Client: My target is a U-box domain-containing protein from Emiliania huxleyi: MLEDEARRGADEASGSAPQGAPQPPEPAAESEVPPELLCPLSFDVMTDPVICASGQTYERSAIEKWFAMGKRTDPMSGSVLESTFLVPNVALRSMCRRYEQKDS

My starting design is an 82-residue minibinder: DEEDEEEELAALAIAFAIEAGRKLARRMRARGDEELAREVERALRSFLREVEDADPDDIIDAIERFLRRLNRIFLRFRRRSD

Here is the predicted structure of the unmutated complex.
């Protein structure tokens, strides 16, 4: 095992121990993400936040999956959407950029 | 042919919903919010039982109810962060 620390077993061994891939067992990173930056559908940090017709913001890929299931409702409210048109949320994207590197 | 695609779409939607529940619980635990995380996990277990016994027509509705339930718990999680 090459990593500097042993991340074997279920011991909360210290630190991160990537298993070949940059696998982030970083609780601090997840606890530091403001919940406002999490998609209300996927609960991942958004990388392409979009505003739907209801005014709610979701990760583009998550809300597109919702529509692909045949739903035309706002997932948070259940209200029927007038359209599936999506607008980028530029301000939120800027905030989310601080946290994107943690998945690399 | 179309029936296969509909079944694959339902399976993908179930997998998406399961992942959403697991991610949310993980996020809540990372912030020390064990009570909300357990609430999410209970919802996930109930959802899994629903879809194992559900007809295909009922699966999409079960997914919607589950995701909306997760969202309500998530809103409580966001408010606690203030």
């Amino acid at each position: 095992m090459l990593e500097d620390e042993a991340r074997r077993g279920a011991d909360e061994a210290s630190g991160s121990a990537p298993q070949g891939a940059p696998q982030p067992p970083e609780p601090a990173a997840e606890s530091e993400v403001p919940p406002e930056l999490l998609c209300p559908l996927s609960f991942d940090v958004m990388t392409d936040p979009v505003i739907c017709a209801s005014g709610q913001t979701y990760e583009r890929s998550a809300i597109e999956k919702w529509f692909a299931m045949g739903k035309r409702t706002d997932p948070m409210s259940g209200s029927v959407l007038e359209s599936t048109f999506l607008v980028p949320n530029v301000a939120l994207r800027s905030m989310c950029r601080r946290y994107e590197q943690k998945d690399s | 042919d179309e029936e296969d695609e509909e079944e694959e779409l339902a399976a993908l939607a179930i997998a998406f919903a399961i992942e959403a529940g697991r991610k949310l619980a993980r996020r809540m635990r990372a912030r020390g919010d064990e009570e909300l995380a357990r609430e999410v996990e209970r919802a996930l277990r109930s959802f899994l039982r629903e879809v194992e016994d559900a007809d295909p027509d009922d699966i999409i509705d079960a997914i919607e109810r589950f995701l909306r339930r997760l969202n309500r718990i998530f809103l409580r999680f966001r408010r606690r962060s203030d």

Where does it sit?

Consultant: Binder helices 1 and 3 cover a largely nonpolar target patch that includes P35, L38, P40, F43, W66, M69 and M76, bordered by charged E30, D44 and K71. The structures are computed rather than measured, and so is every outcome, which comes from comparing predicted interfaces.

Client: Take the start as the baseline. In helix 3, R68 only grazes the target's loop at D74, P75, S77 and G78. What does R68->L do?

Consultant: Predicted binding is about the same. Leucine rests against the target's S77 and G78, probably replacing one marginal contact with another. The baseline stays.

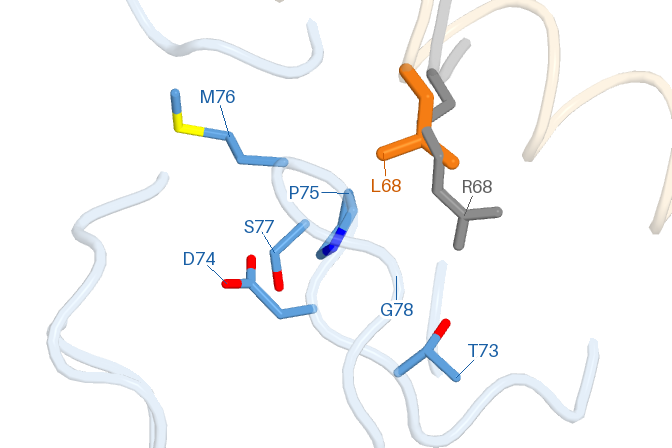
R68->L beside target residues T73 to G78, with the old side chain gray, the new one orange and the target's residues blue. Each close-up shows one of several predicted models, with close polar atoms joined by dashes; some don't hold up in repeat predictions, and the text doesn't count them.

Client: I63, also in helix 3, lies against the target's M69. What about I63->K?

Consultant: That variant is predicted to bind worse. Lysine reaches the target's W66 as well as M69, but likely brings an unpaired charge into a greasy spot. The binder's R26 also loses its salt bridge to the target's E30.

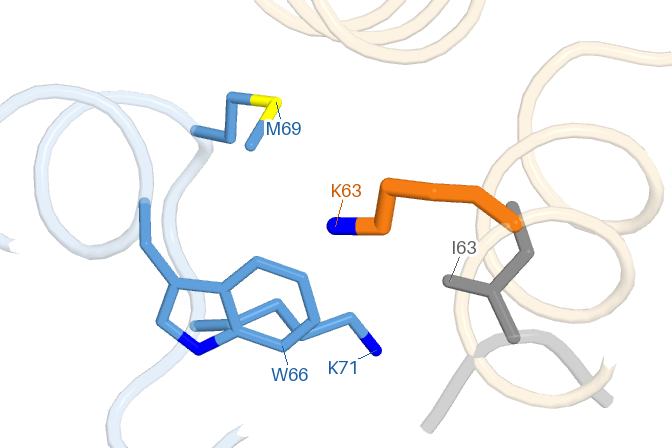
I63->K with the target's W66, M69 and K71.

Client: In helix 1, K23 forms a salt bridge with the target's D44, and L24 touches its F43. Suppose I combine K23->R and L24->F?

Consultant: The pair ranks lower. Arginine keeps the bridge, meets F43 and hydrogen-bonds to the target's S42 backbone, while phenylalanine still touches F43. Contacts with the target's E30, S31 and E36 disappear, so the extra bulk may shift the binder.

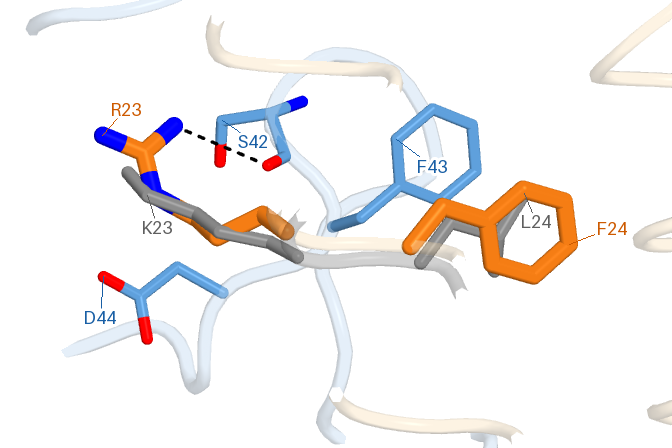
K23->R and L24->F near the target's S42, F43 and D44.

Client: A30 in helix 1 meets the target's S31, and F74 in helix 3 sits against its L38, P40 and F43. How do A30->P and F74->H fare?

Consultant: They make a poorer predicted binder. Proline loses S31, and histidine trades P40 for P35. Proline disrupts helices and histidine is rather polar for this patch, so either could be responsible.

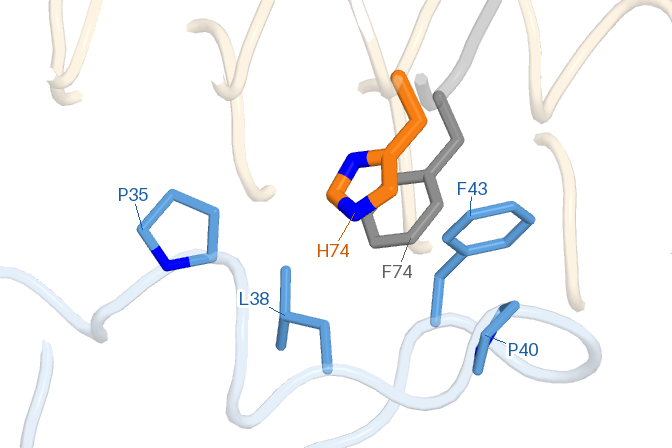
F74->H among the target's P35, L38, P40 and F43.

Client: Next are E64->N and L70->V, both in helix 3. E64 leans on the target's W66 and pairs with its K71, while L70 contacts its F43.

Consultant: This variant is predicted to bind more weakly. Valine still reaches F43, but the short, neutral asparagine loses the salt bridge and hardly reaches W66. That loss is plausibly the cost, though valine also suits helices less well than leucine.

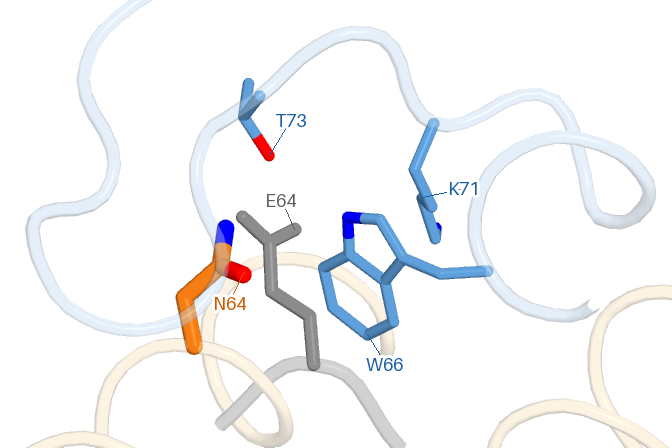
E64->N with the target's W66, K71 and T73.

Client: What about F74->L with D82->A? F74 covers the target's L38, P40 and F43, and D82, at the binder's tail, sits near the like-charged target residue E36.

Consultant: Predicted binding is worse. Leucine retains only F43, and alanine makes no lasting contact. Removing a repulsion ought to help, so I suspect the lost aromatic ring, although neither swap is tried alone.

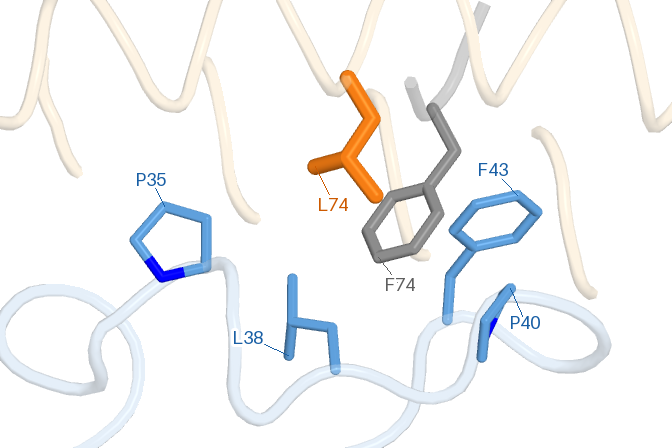
F74->L beside the target's P35, L38, P40 and F43.

Client: Late in helix 3, L75 touches the target's M76, and R78 touches its P35 and E36. And if I make L75->F and R78->K?

Consultant: The ranking is essentially unchanged. Phenylalanine lets go of M76, and lysine keeps only P35. The lost contacts may matter little, or be offset as the binder's R68 and N71 settle against the target's S77 and P40. Neither swap is kept.

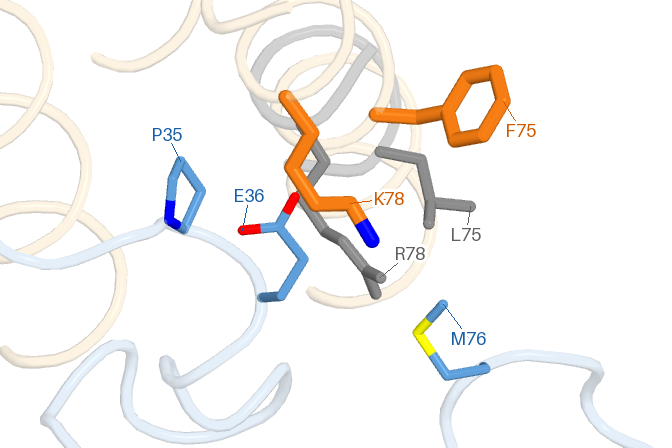
L75->F and R78->K with the target's P35, E36 and M76.

Client: S81, at the end of helix 3, contacts the target's P35. Does S81->N matter?

Consultant: It is predicted to bind about equally well. Asparagine touches P35 too, suggesting that this edge position accepts either small polar residue. Serine stays.

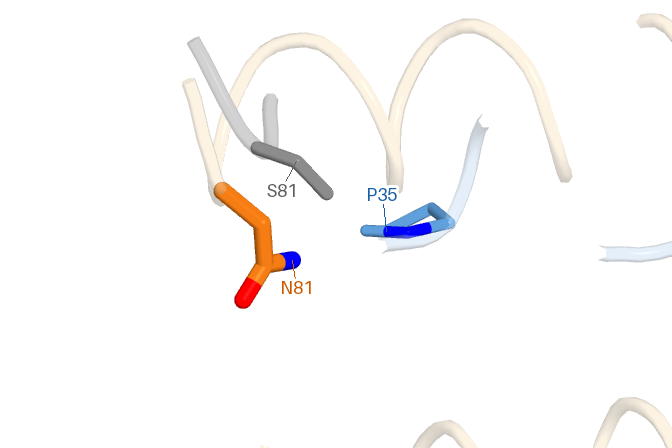
S81->N next to the target's P35.

Client: In helix 1, A13 faces the target's M69, and R31 lies along its S31 and P35. What happens with A13->K and R31->L?

Consultant: Together they rank lower. Lysine still touches M69, but leucine reaches only S31, and the binder's R26 parts from the target's E30. Either a charge beside methionine or the shorter reach at position 31 could explain it.

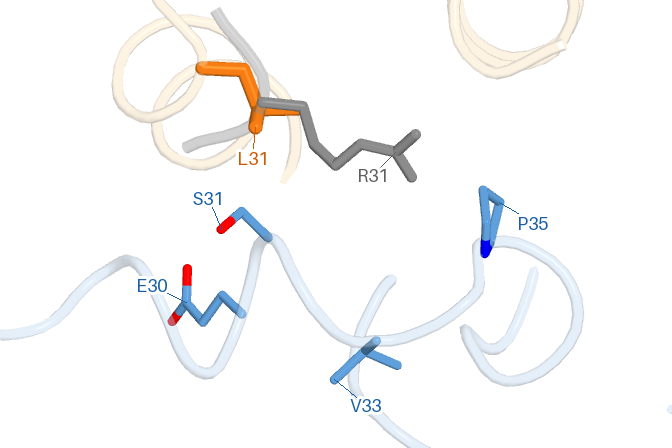
R31->L with the target's E30, S31, V33 and P35.

Client: R27 in helix 1 touches the target's L38, hydrogen-bonds to its F43 backbone and forms a salt bridge with its D44. How about R27->Y?

Consultant: This variant is predicted to bind better and becomes the baseline. Tyrosine gives up the F43 and D44 interactions, lies against the target's E30, V33, P35 and L38, and hydrogen-bonds to the V33 backbone. Covering that mostly nonpolar surface with a ring seems worth more than the salt bridge.

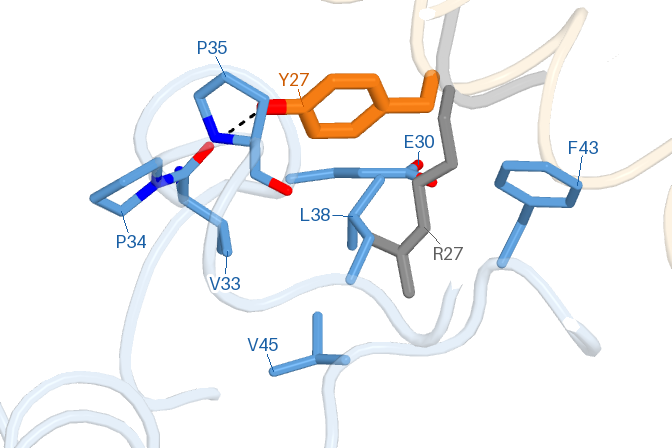
R27->Y amid the target's E30, V33, P35, L38 and F43.

Client: With Y27 in place, what about L24->I and R26->K in helix 1? L24 contacts the target's F43, and R26 lies against its E30 in a salt bridge.

Consultant: The result is a far poorer predicted binder. Isoleucine still meets F43, but lysine only brushes E30 and the bridge is gone. Arginine's longer reach may matter, as may isoleucine's branching near the backbone. Similar residues need not be interchangeable.

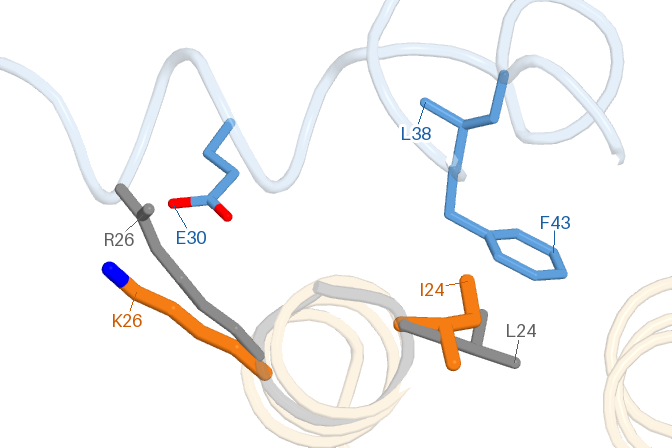
L24->I and R26->K with the target's E30, L38 and F43.

Client: N71 in helix 3 hydrogen-bonds to the target's P40 backbone and touches P40 and M76. The tail residue D82 now has no stable partner. What do N71->I and D82->Q do?

Consultant: That variant is predicted to bind far more tightly, so both swaps enter the baseline. Isoleucine nestles against the target's P75 and M76, while glutamine stays free. The binder's A20, I63 and L67 also gain contact with the target's F43, M69 and L41, respectively. Better nonpolar packing probably outweighs the lost hydrogen bond, but removing the tail's acidic side chain may contribute.

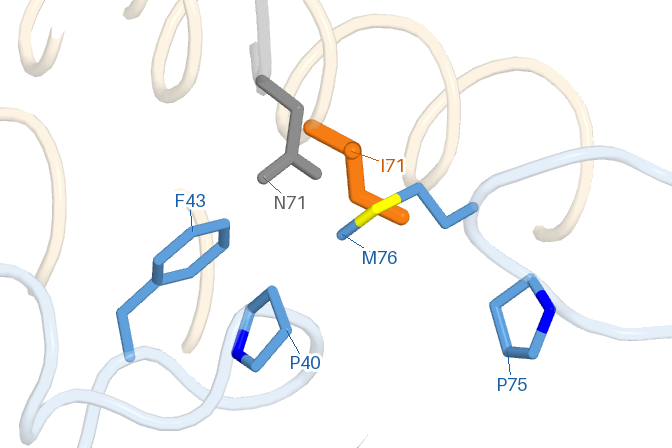
N71->I among the target's P40, F43, P75 and M76.

Client: In this baseline, R68 rests on the target's P75 and hydrogen-bonds to the backbone of P75, M76 and S77. What does R68->L do here?

Consultant: This time it ranks far lower, and the prediction cannot place the binder reliably, so there are no trustworthy new contacts. Leucine's side chain cannot donate hydrogen bonds. That presumably cost nothing while arginine merely skimmed the loop, but matters once it anchors there.

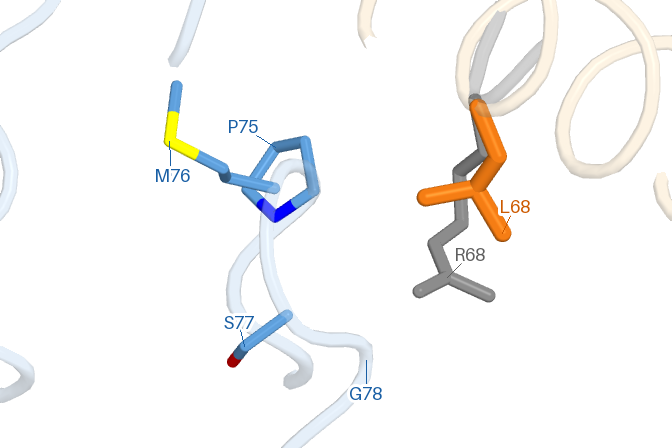
R68->L overlaid on the baseline's pose, beside the target's P75, M76, S77 and G78.

Client: A20 in helix 1 sits against the target's S42 and F43. What about A20->V?

Consultant: Predicted binding is far weaker, again with the binder's position left uncertain. My inference is that alanine fits a tight space, where even valine's extra methyl groups crowd the target's loop.

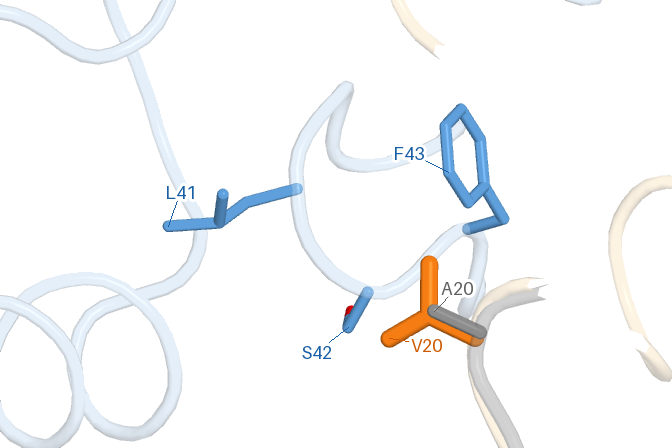
A20->V overlaid on the baseline's pose, near the target's L41, S42 and F43.

Client: Suppose I pair A13->G with R68->W? A13 touches the target's M69, and R68 holds its backbone from P75 to S77.

Consultant: The pair is predicted to bind worse. Glycine scarcely contacts M69 and may loosen helix 1. Tryptophan keeps a hydrogen bond to P75 and touches the target's G78, but drops the bonds to M76 and S77. Both swaps could contribute.

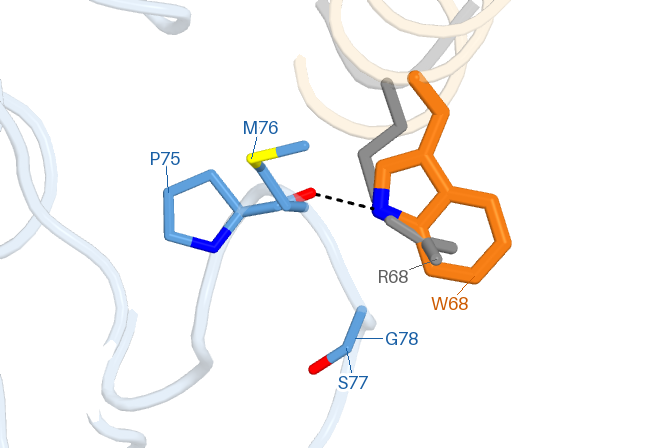
R68->W with the target's P75, M76, S77 and G78.

Client: And A20->R with L24->M? A20 meets the target's S42 and F43, and L24 shares that F43.

Consultant: This variant ranks far lower. Methionine keeps F43, whereas arginine leaves it and hydrogen-bonds to the S42 backbone. The binder's F16 loses the target's S42 and A62, and its A13 loses M69. Arginine may wedge helix 1 away, consistent with the valine result, though methionine's share is unknown.

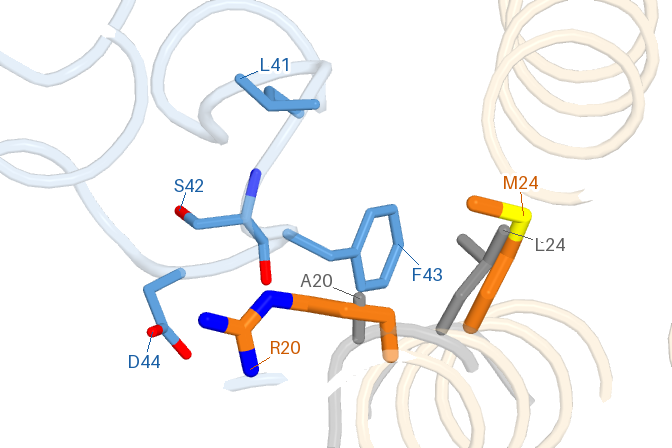
A20->R and L24->M beside the target's L41, S42, F43 and D44.

Client: Which design is best overall?

Consultant: The one carrying R27->Y, N71->I and D82->Q. It is predicted to bind far better than the start, with a confidently modelled interface: DEEDEEEELAALAIAFAIEAGRKLARYMRARGDEELAREVERALRSFLREVEDADPDDIIDAIERFLRRLIRIFLRFRRRSQ

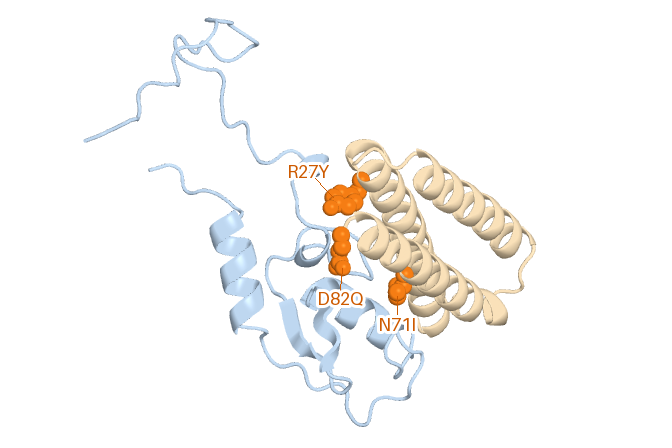
The whole final complex, target pale blue and binder pale orange, with side chains that differ from the start as orange spheres.

Client: So what does this target want from a binder?

Consultant: The predictions favor a close-fitting nonpolar center. That means tyrosine at binder position 27 against the target's V33, P35 and L38, alanine at 20 against its S42 and F43, and isoleucine at 63 against its M69. Paired swaps also point to isoleucine at 71 beside the target's P75 and M76, and phenylalanine at 74 over its L38, P40 and F43. The binder's F16, L24, L67 and L70 complete that surface, though none is tested alone.

Around it, they favor long polar side chains with partners: arginine at 68 for the target's P75 to S77 backbone and, less certainly, R26 for its E30 and E64 for its K71. Binder positions 75, 78 and 81 look more forgiving. The predictions argue against bulk at 20, lysine at 63, and removing the hydrogen-bond donors at 68 once they engage the target's loop.